# Designing a nanobody against a SET domain protein

The target is a SET domain-containing protein from Agaricomycetes.

Target sequence: MNNQPRQPAHWPQGLKYINSSCFHSSVIPSVRRHVQGSESSKTPGLSKKIQGPKVAIRAIANTAHPACGQFGLFAAQRIPPKTLIIEYIGEIHCDERPESDYDLSLYRFSDGLSIGIDATTVGNEARFVNDYRGIATKPNAAFSDEKDEGGTLRMIIRSGAQEIKKGEEILVSYGKSWWRARSET

Starting nanobody, numbered sequentially: QVQLVESGGGLVQAGGSLRLSCAASGRTSSIYAMGWFRQAPGKERDIVAAIFWGDGETYYADSVKGRFTISRDNAKNTVYLQMNSLKPEDTAVYYCNAKYRRGGRPSSKSSWGQGTQVTVSS

This is the structural model for those sequences.
């Protein structure tokens, strides 16, 4: 009966909510297989069926916050240390997107071909995570590009050495993956 | 609306050192990060090093790691690139770049300096 995922509360109009990354036409079949890995080695539920801690998108009203008038990503329950919180979902692509604020590097081939995840028009809650600078003295979570047991490439957000308390904002550093997505090699 | 003025380029023999400076003026409160890019003749502009404005975290391209050091002076809104053990392949026009903050995240928008020539002779 209901075959489509429900949008989270406060999902902005004009953005498409998706549960798994989609592929742009710039991703040819051999590159798509590289991202997805071998199907025979996949462990069901490792990357898609592991239920992460609850998160919430919230409007930022604090005038001292750099994202005042915009949104942030918050813990809707306690998040233990070193916990996979959520995958950064978007459009997987190989074309250059220098004007995108939501493009992150997933992988770079030795010949210079690059794979990015772009959450400009499609994505999930992870696209609302803010940088810690101007809000806190350090991040409490980090991006990690990794393969699951099935060899599927993904970008995830993982909590750091300390717990994130219910109601706290999840904060990262937009560092290496952001810069790699904008490198001109 | 940030203006960037580079200085410190020049001619140096291989193995030598140079220090580049980039002074930022204007709406410097919107700066998320500053960095250096370089462009050799016939090649694309590549990132060399960057420094984040809030915490001073740094990023270096692999080709310069261990030889180049980026630093900042927040009071002067100035970023420095110390270039040691220079090689002929470091020859390029070096551009200062400022990346802006858009709310709680970096923006793809940026400002560029006019560039300063670095030439490393063998």
């Amino acid at each position: 009966m209901n075959n489509q995922p429900r949008q989270p509360a406060h999902w902005p109009q004009g953005l498409k909510y998706i549960n798994s990354s989609c592929f742009h036409s710039s991703v040819i079949p051999s590159v798509r297989r590289h991202v997805q890995g071998s199907e025979s080695s996949k462990t069901p539920g490792l990357s898609k069926k592991i239920q992460g801690p609850k998160v919430a998108i919230r409007a930022i009203a604090n005038t001292a916050h750099p994202a005042c008038g915009q949104f942030g990503l918050f813990a809707a329950q306690r998040i233990p240390p070193k916990t996979l919180i959520i995958e950064y979902i978007g459009e997987i692509h190989c074309d250059e997107r220098p004007e995108s604020d939501y493009d992150l590097s997933l992988y770079r081939f030795s010949d210079g071909l690059s794979i990015g995840i772009d959450a400009t028009t499609v994505g999930n809650e992870a696209r609302f995570v803010n940088d810690y600078r101007g809000i806190a003295t350090k991040p409490n979570a980090a991006f990690s590009d990794e393969k699951d047991e099935g060899g599927t490439l993904r970008m995830i957000i993982r909590s750091g050495a300390q717990e994130i308390k219910k109601g706290e904002e999840i904060l990262v550093s937009y560092g290496k993956s952001w810069w790699r997505a904008r490198s001109e090699t | 609306q940030v203006q960037l003025v580079e200085s410190g380029g020049g001619l140096v023999q291989a193995g030598g050192s140079l220090r580049l400076s980039c002074a930022a003026s204007g709406r410097t409160s919107s700066i998320y990060a500053m960095g250096w890019f370089r462009q050799a003749p016939g090649k694309e502009r590549d990132i060399v090093a960057a420094i984040f404005w809030g915490d001073g975290e740094t990023y270096y391209a692999d080709s310069v790691k261990g030889r180049f050091t980026i630093s900042r002076d927040n009071a002067k809104n100035t970023v420095y690139l110390q270039m040691n053990s220079l090689k002929p392949e470091d020859t390029a026009v070096y551009y200062c770049n400022a990346k802006y903050r858009r709310g709680g995240r970096p923006s793809s928008k940026s400002s560029w300096g006019q560039g300063t020539q670095v030439t490393v002779s063998s």

All structures and binding outcomes here come from computation, not measurement.

## 1. G103->H

Binder G103, in CDR3, only grazes target P66, A67 and Q70. The G103->H mutant is a drop, predicted to bind worse than the starting design.

Histidine hydrogen-bonds to Q70 and rests against it, but binder K99 and P106 lose contact with target W179 and W178, respectively. The added bulk probably nudges the loop away from these tryptophans.

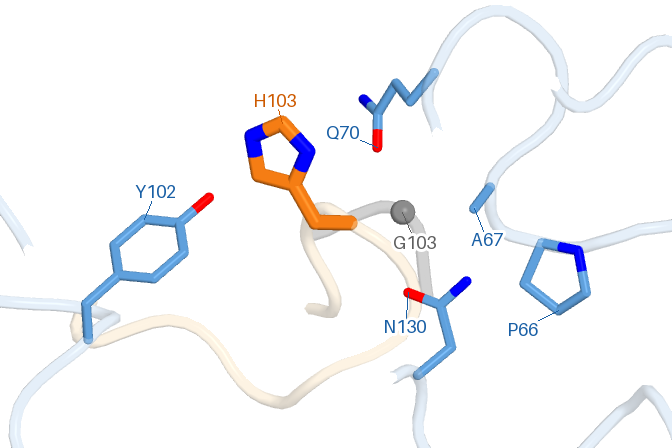
G103->H near target P66, A67 and Q70, with the old side chain gray, the new one orange and target residues blue. Throughout, dashed lines are the polar contacts of just the one model drawn; the text follows the consensus of the predictions, so the two can differ.

## 2. K99->R

Binder K99, in CDR3, lies against target W178 and W179. Binding-wise, K99->R is predicted to be an improvement, and it becomes the current lead.

Arginine keeps the W179 contact, and binder S107 gains a hydrogen bond to target D101. However, R99 sits near the like-charged target R182, and binder R101 loses target R133, so the contacts don't clearly explain the gain.

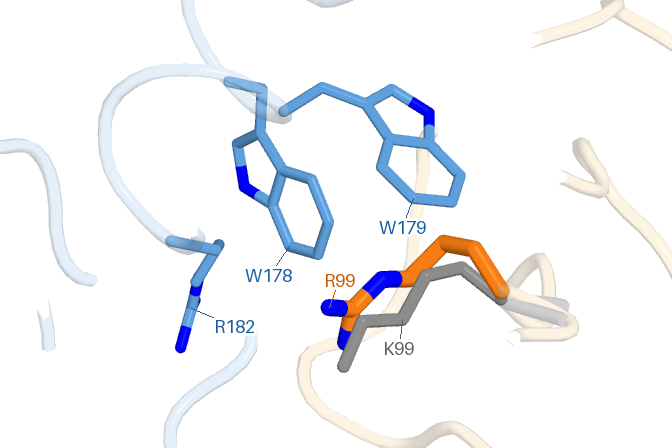
K99->R with target W178, W179 and R182.

## 3. F52->A

Binder F52, in CDR2, covers target R133, G175 and K176. With F52->A, predicted affinity worsens, so phenylalanine stays.

Alanine reaches only R133, and binder framework residue F37 loses target W179 and S183. A methyl group likely cannot fill the space the ring occupied.

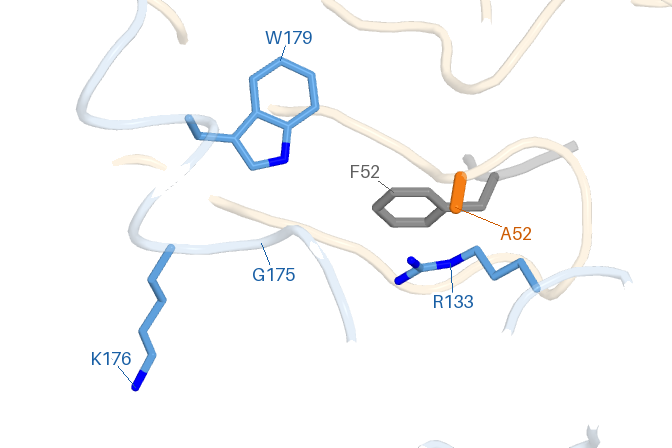
F52->A with target R133, G175, K176 and W179.

## 4. Y59->G

Binder Y59, in CDR2, leans on target K176. Y59->G brings no predicted gain or loss, and the current lead stands.

Glycine makes no lasting contact. Binder I47 and A50 pick up target W178, while binder F37 and R99 lose target W179. The trade seems to balance, suggesting that tyrosine is dispensable here.

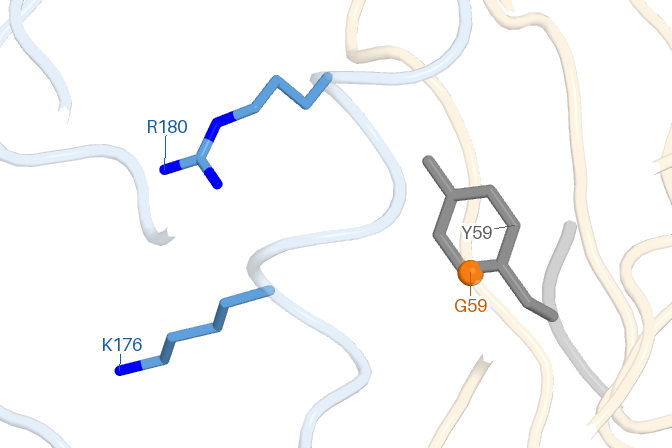
Y59->G with target K176 and R180.

## 5. Y59->H and R102->N

Binder Y59 contacts target K176, while binder R102, in CDR3, forms a salt bridge with target D101 and a hydrogen bond with target Y102. Modelled binding is improved, and both mutations carry forward.

H59 keeps the K176 contact. N102 trades the salt bridge for hydrogen bonds to target Q70 and D101, plausibly because a short amide can donate and accept between them. Neither mutation is tested alone, so neither gets individual credit.

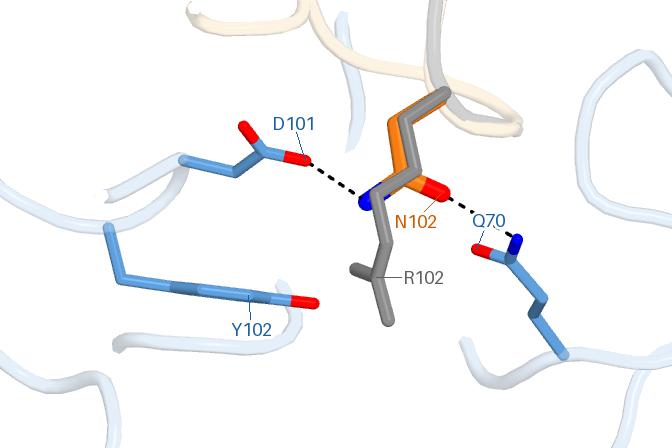
R102->N with target Q70, D101 and Y102.

## 6. R101->G

Binder R101, in CDR3, hydrogen-bonds to the backbone of target P66. Predicted affinity falls sharply with R101->G, and the current lead is unchanged.

Glycine has no stable contact, and binder Y32 loses its hydrogen bond to target R133. Beyond those lost bonds, glycine's flexibility may loosen the loop.

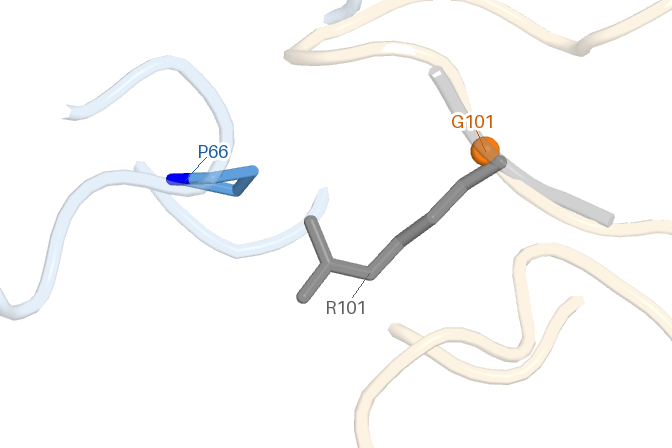
R101->G with target P66.

## 7. G104->D

Binder G104, in CDR3, makes a backbone-to-backbone hydrogen bond with target D131. G104->D is a drop, with much worse computed binding.

The nanobody shifts position. Aspartate contacts target S105 instead, hydrogen-bonding to its backbone, and binder R105 loses its hydrogen bond to target Y174. A new salt bridge from binder E57 to target K176 doesn't compensate. The original close approach probably leaves little room for a side chain, especially an acid beside D131.

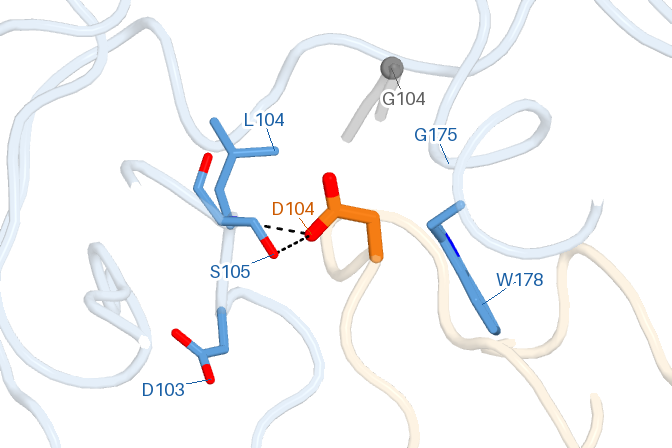
G104->D with target D103, L104, S105, G175 and W178, the old binder overlaid on the new pose.

## 8. P106->R

Binder P106, in CDR3, nestles against target Y174 and W178. Binding-wise, P106->R is predicted to be severely impaired, so it is discarded.

This mutant cannot be placed reliably on the target, leaving no contacts to interpret. Proline presumably both stiffens the loop and offers the aromatic rings a compact, nonpolar surface, which a long, charged arginine would not.

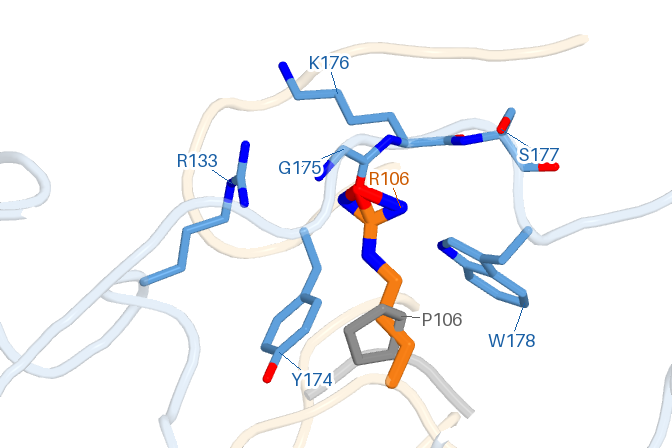
P106->R with target R133, Y174, G175, K176, S177 and W178.

## 9. G103->Q

Binder G103 again starts out just brushing target P66, A67 and Q70. Expected affinity with G103->Q is much worse, and glycine stays.

Glutamine hydrogen-bonds to target Y102 and, through backbone, to Q70, but binder N102 loses its own bond to Q70. Both histidine and glutamine add local contacts while displacing others, which suggests that the loop depends on glycine's small size or backbone freedom.

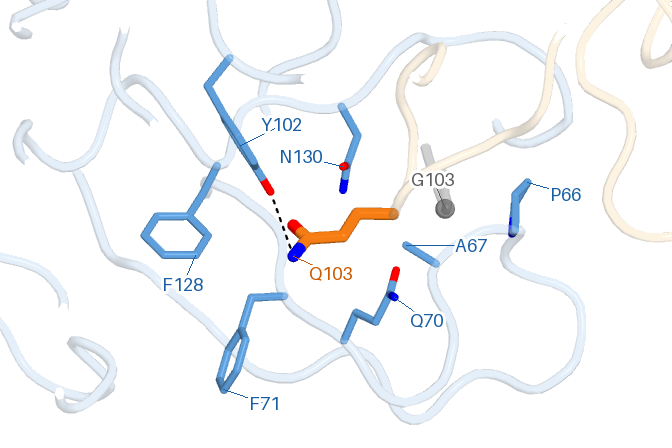
G103->Q with target P66, A67, Q70, Y102 and N130.

## 10. S107->M

Binder S107, in CDR3, hydrogen-bonds to target D101. S107->M is a drop, computed to bind worse.

Methionine still touches D101 but cannot replace the hydroxyl as a donor. Binder N102 also loses its bond to D101, and binder R101 and P106 lose contacts with target P66 and W178. A bulky nonpolar group beside this carboxylate likely disturbs the surrounding network.

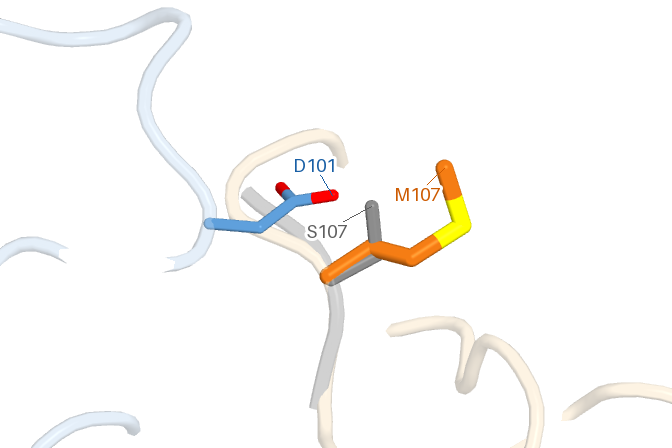
S107->M with target D101.

## 11. R99->E

In the current lead, binder R99 only skims target W178 and W179. Binding-wise, R99->E is predicted to be improved, and it takes over as the current lead.

Glutamate forms a salt bridge with target R182 and both touches and hydrogen-bonds to W178. Binder A33 and I47 gain contact with W178, while A33 and F37 give up W179. The likely reason is that an acid complements both R182's charge and the tryptophan's NH donor, as neither lysine nor arginine can.

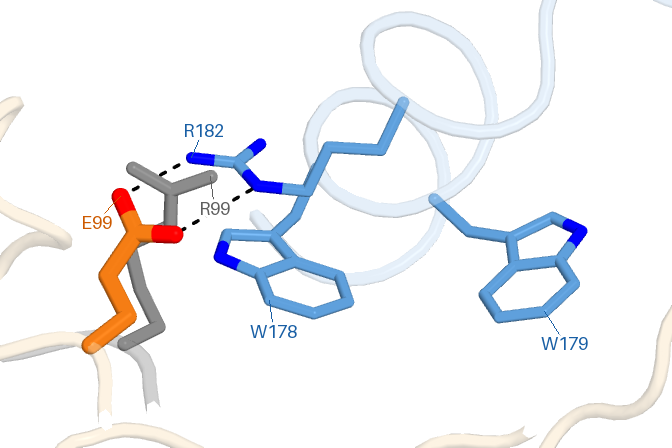
R99->E with target W178, W179 and R182.

## 12. D55->G and R105->S

Binder D55, in CDR2, hydrogen-bonds to target Y132 and forms a salt bridge with target R133. Binder R105, in CDR3, lies against target Y102 and Y174 and hydrogen-bonds to Y88, Y174 and the backbone of D101 and R127. Predicted affinity for the double mutant is far worse, so both residues stay.

No dependable binding pose emerges. Glycine removes a charge pair, and serine is too short to span arginine's network. Either loss, or both, could be responsible.

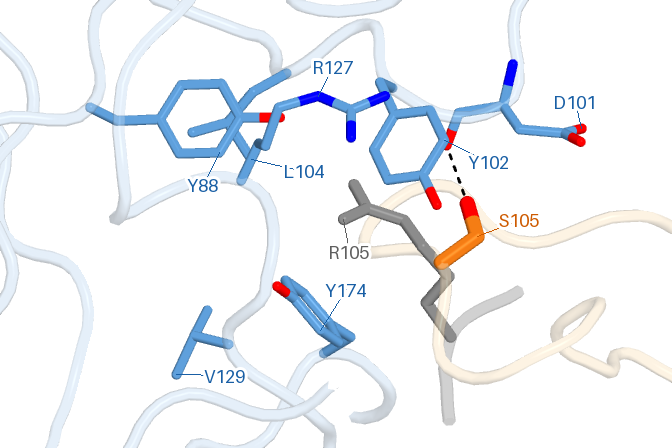
R105->S with target Y88, D101, Y102, R127 and Y174.

## 13. H59->Y and E99->L

Binder H59 now rests on target W179, and binder E99 engages target W178 and R182. The mutant carrying H59->Y and E99->L is a drop, with weaker predicted binding.

Tyrosine returns to target K176, and leucine contacts W179. Binder Y32, A33 and I47 all lose W178, although A33 and F37 regain W179. Losing glutamate's polar bonds is a plausible cause, but this pair alone cannot establish that.

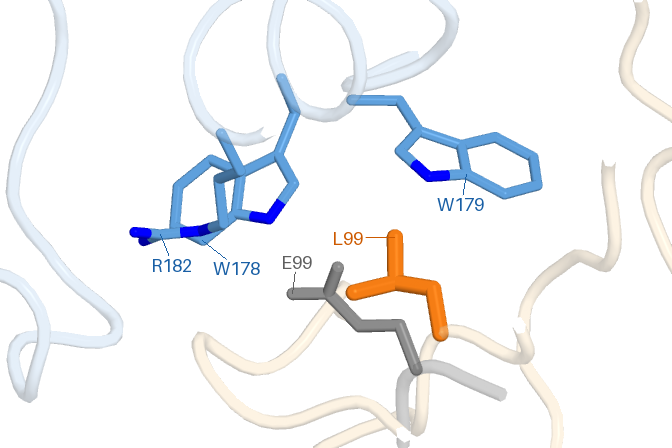
E99->L in the double mutant, with target W178, W179 and R182.

## 14. E99->L

This time only binder E99 changes, the partner of target W178 and R182. Modelled binding is impaired, and the current lead holds.

Leucine touches W178 but supplies neither the hydrogen bond nor the salt bridge, and binder Y32 and A33 lose W178. Nonpolar contact alone seems insufficient here. This mutation could also account for the previous decline, leaving the effect of H59->Y unresolved.

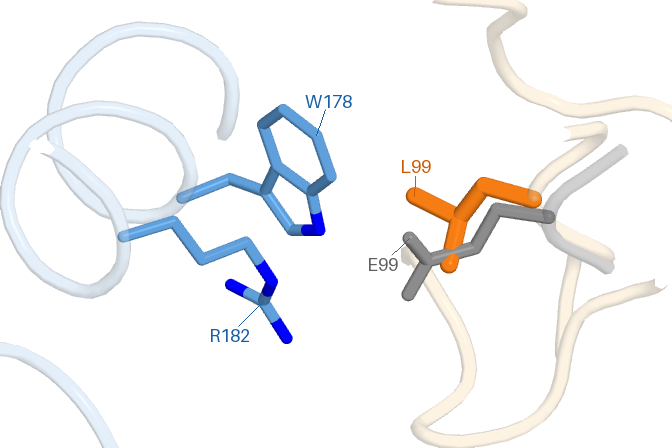
E99->L alone, with target W178 and R182.

## 15. A33->V

Binder A33, in CDR1, sits against target W178. Predicted affinity is maintained with A33->V, which is not carried forward.

Valine keeps that contact, while neighboring binder Y32 loses its own with W178. There appears to be room for a slightly larger side chain, but no net benefit.

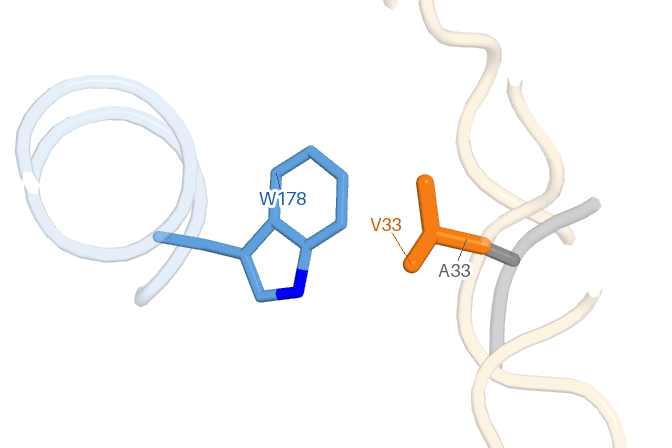
A33->V with target W178.

## What this target wants from a binder

The best design is mutant 11, which differs from the start by Y59->H, K99->E and R102->N. It is predicted to bind far better than the start, with a confidently modelled interface.

Final sequence: QVQLVESGGGLVQAGGSLRLSCAASGRTSSIYAMGWFRQAPGKERDIVAAIFWGDGETHYADSVKGRFTISRDNAKNTVYLQMNSLKPEDTAVYYCNAEYRNGGRPSSKSSWGQGTQVTVSS

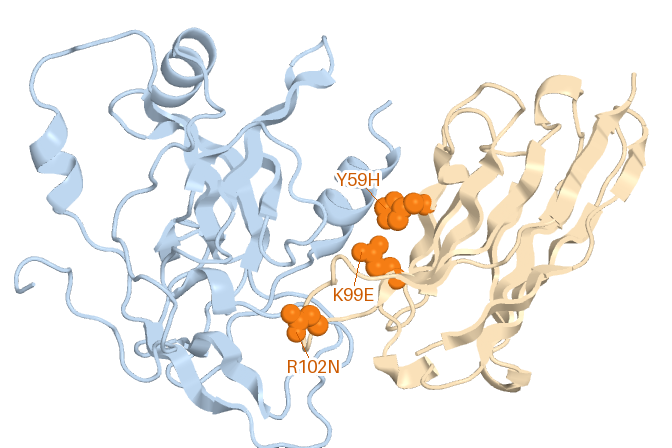
The final complex, with the target pale blue, the binder pale orange and side chains that differ from the start as orange spheres.

Around the target helix bearing W178 and R182, the predictions favor an acid at binder position 99 over a basic or nonpolar residue. They also favor shape-matched nonpolar surfaces: a ring at binder 52 against target R133, G175 and W178, and proline at binder 106 against target Y174 and W178. Binder 33 accepts alanine or valine, and 59 appears tolerant.

Along the target's loops, the predictions favor polar partners. Keep binder R101 near target P66 and a small hydrogen-bond donor at binder 107. Binder N102 suits target Q70 and D101, though its benefit is seen only alongside H59. Likewise, keep binder D55 against target R133 and binder R105 among the target's tyrosines, remembering that these are tested only together.

Avoid adding bulk at binder G103 and G104, trimming the side chains at 52 and 101, or placing a large residue at 106 or 107. In these models, a new local contact is often a poor trade if it unsettles the rest of CDR3.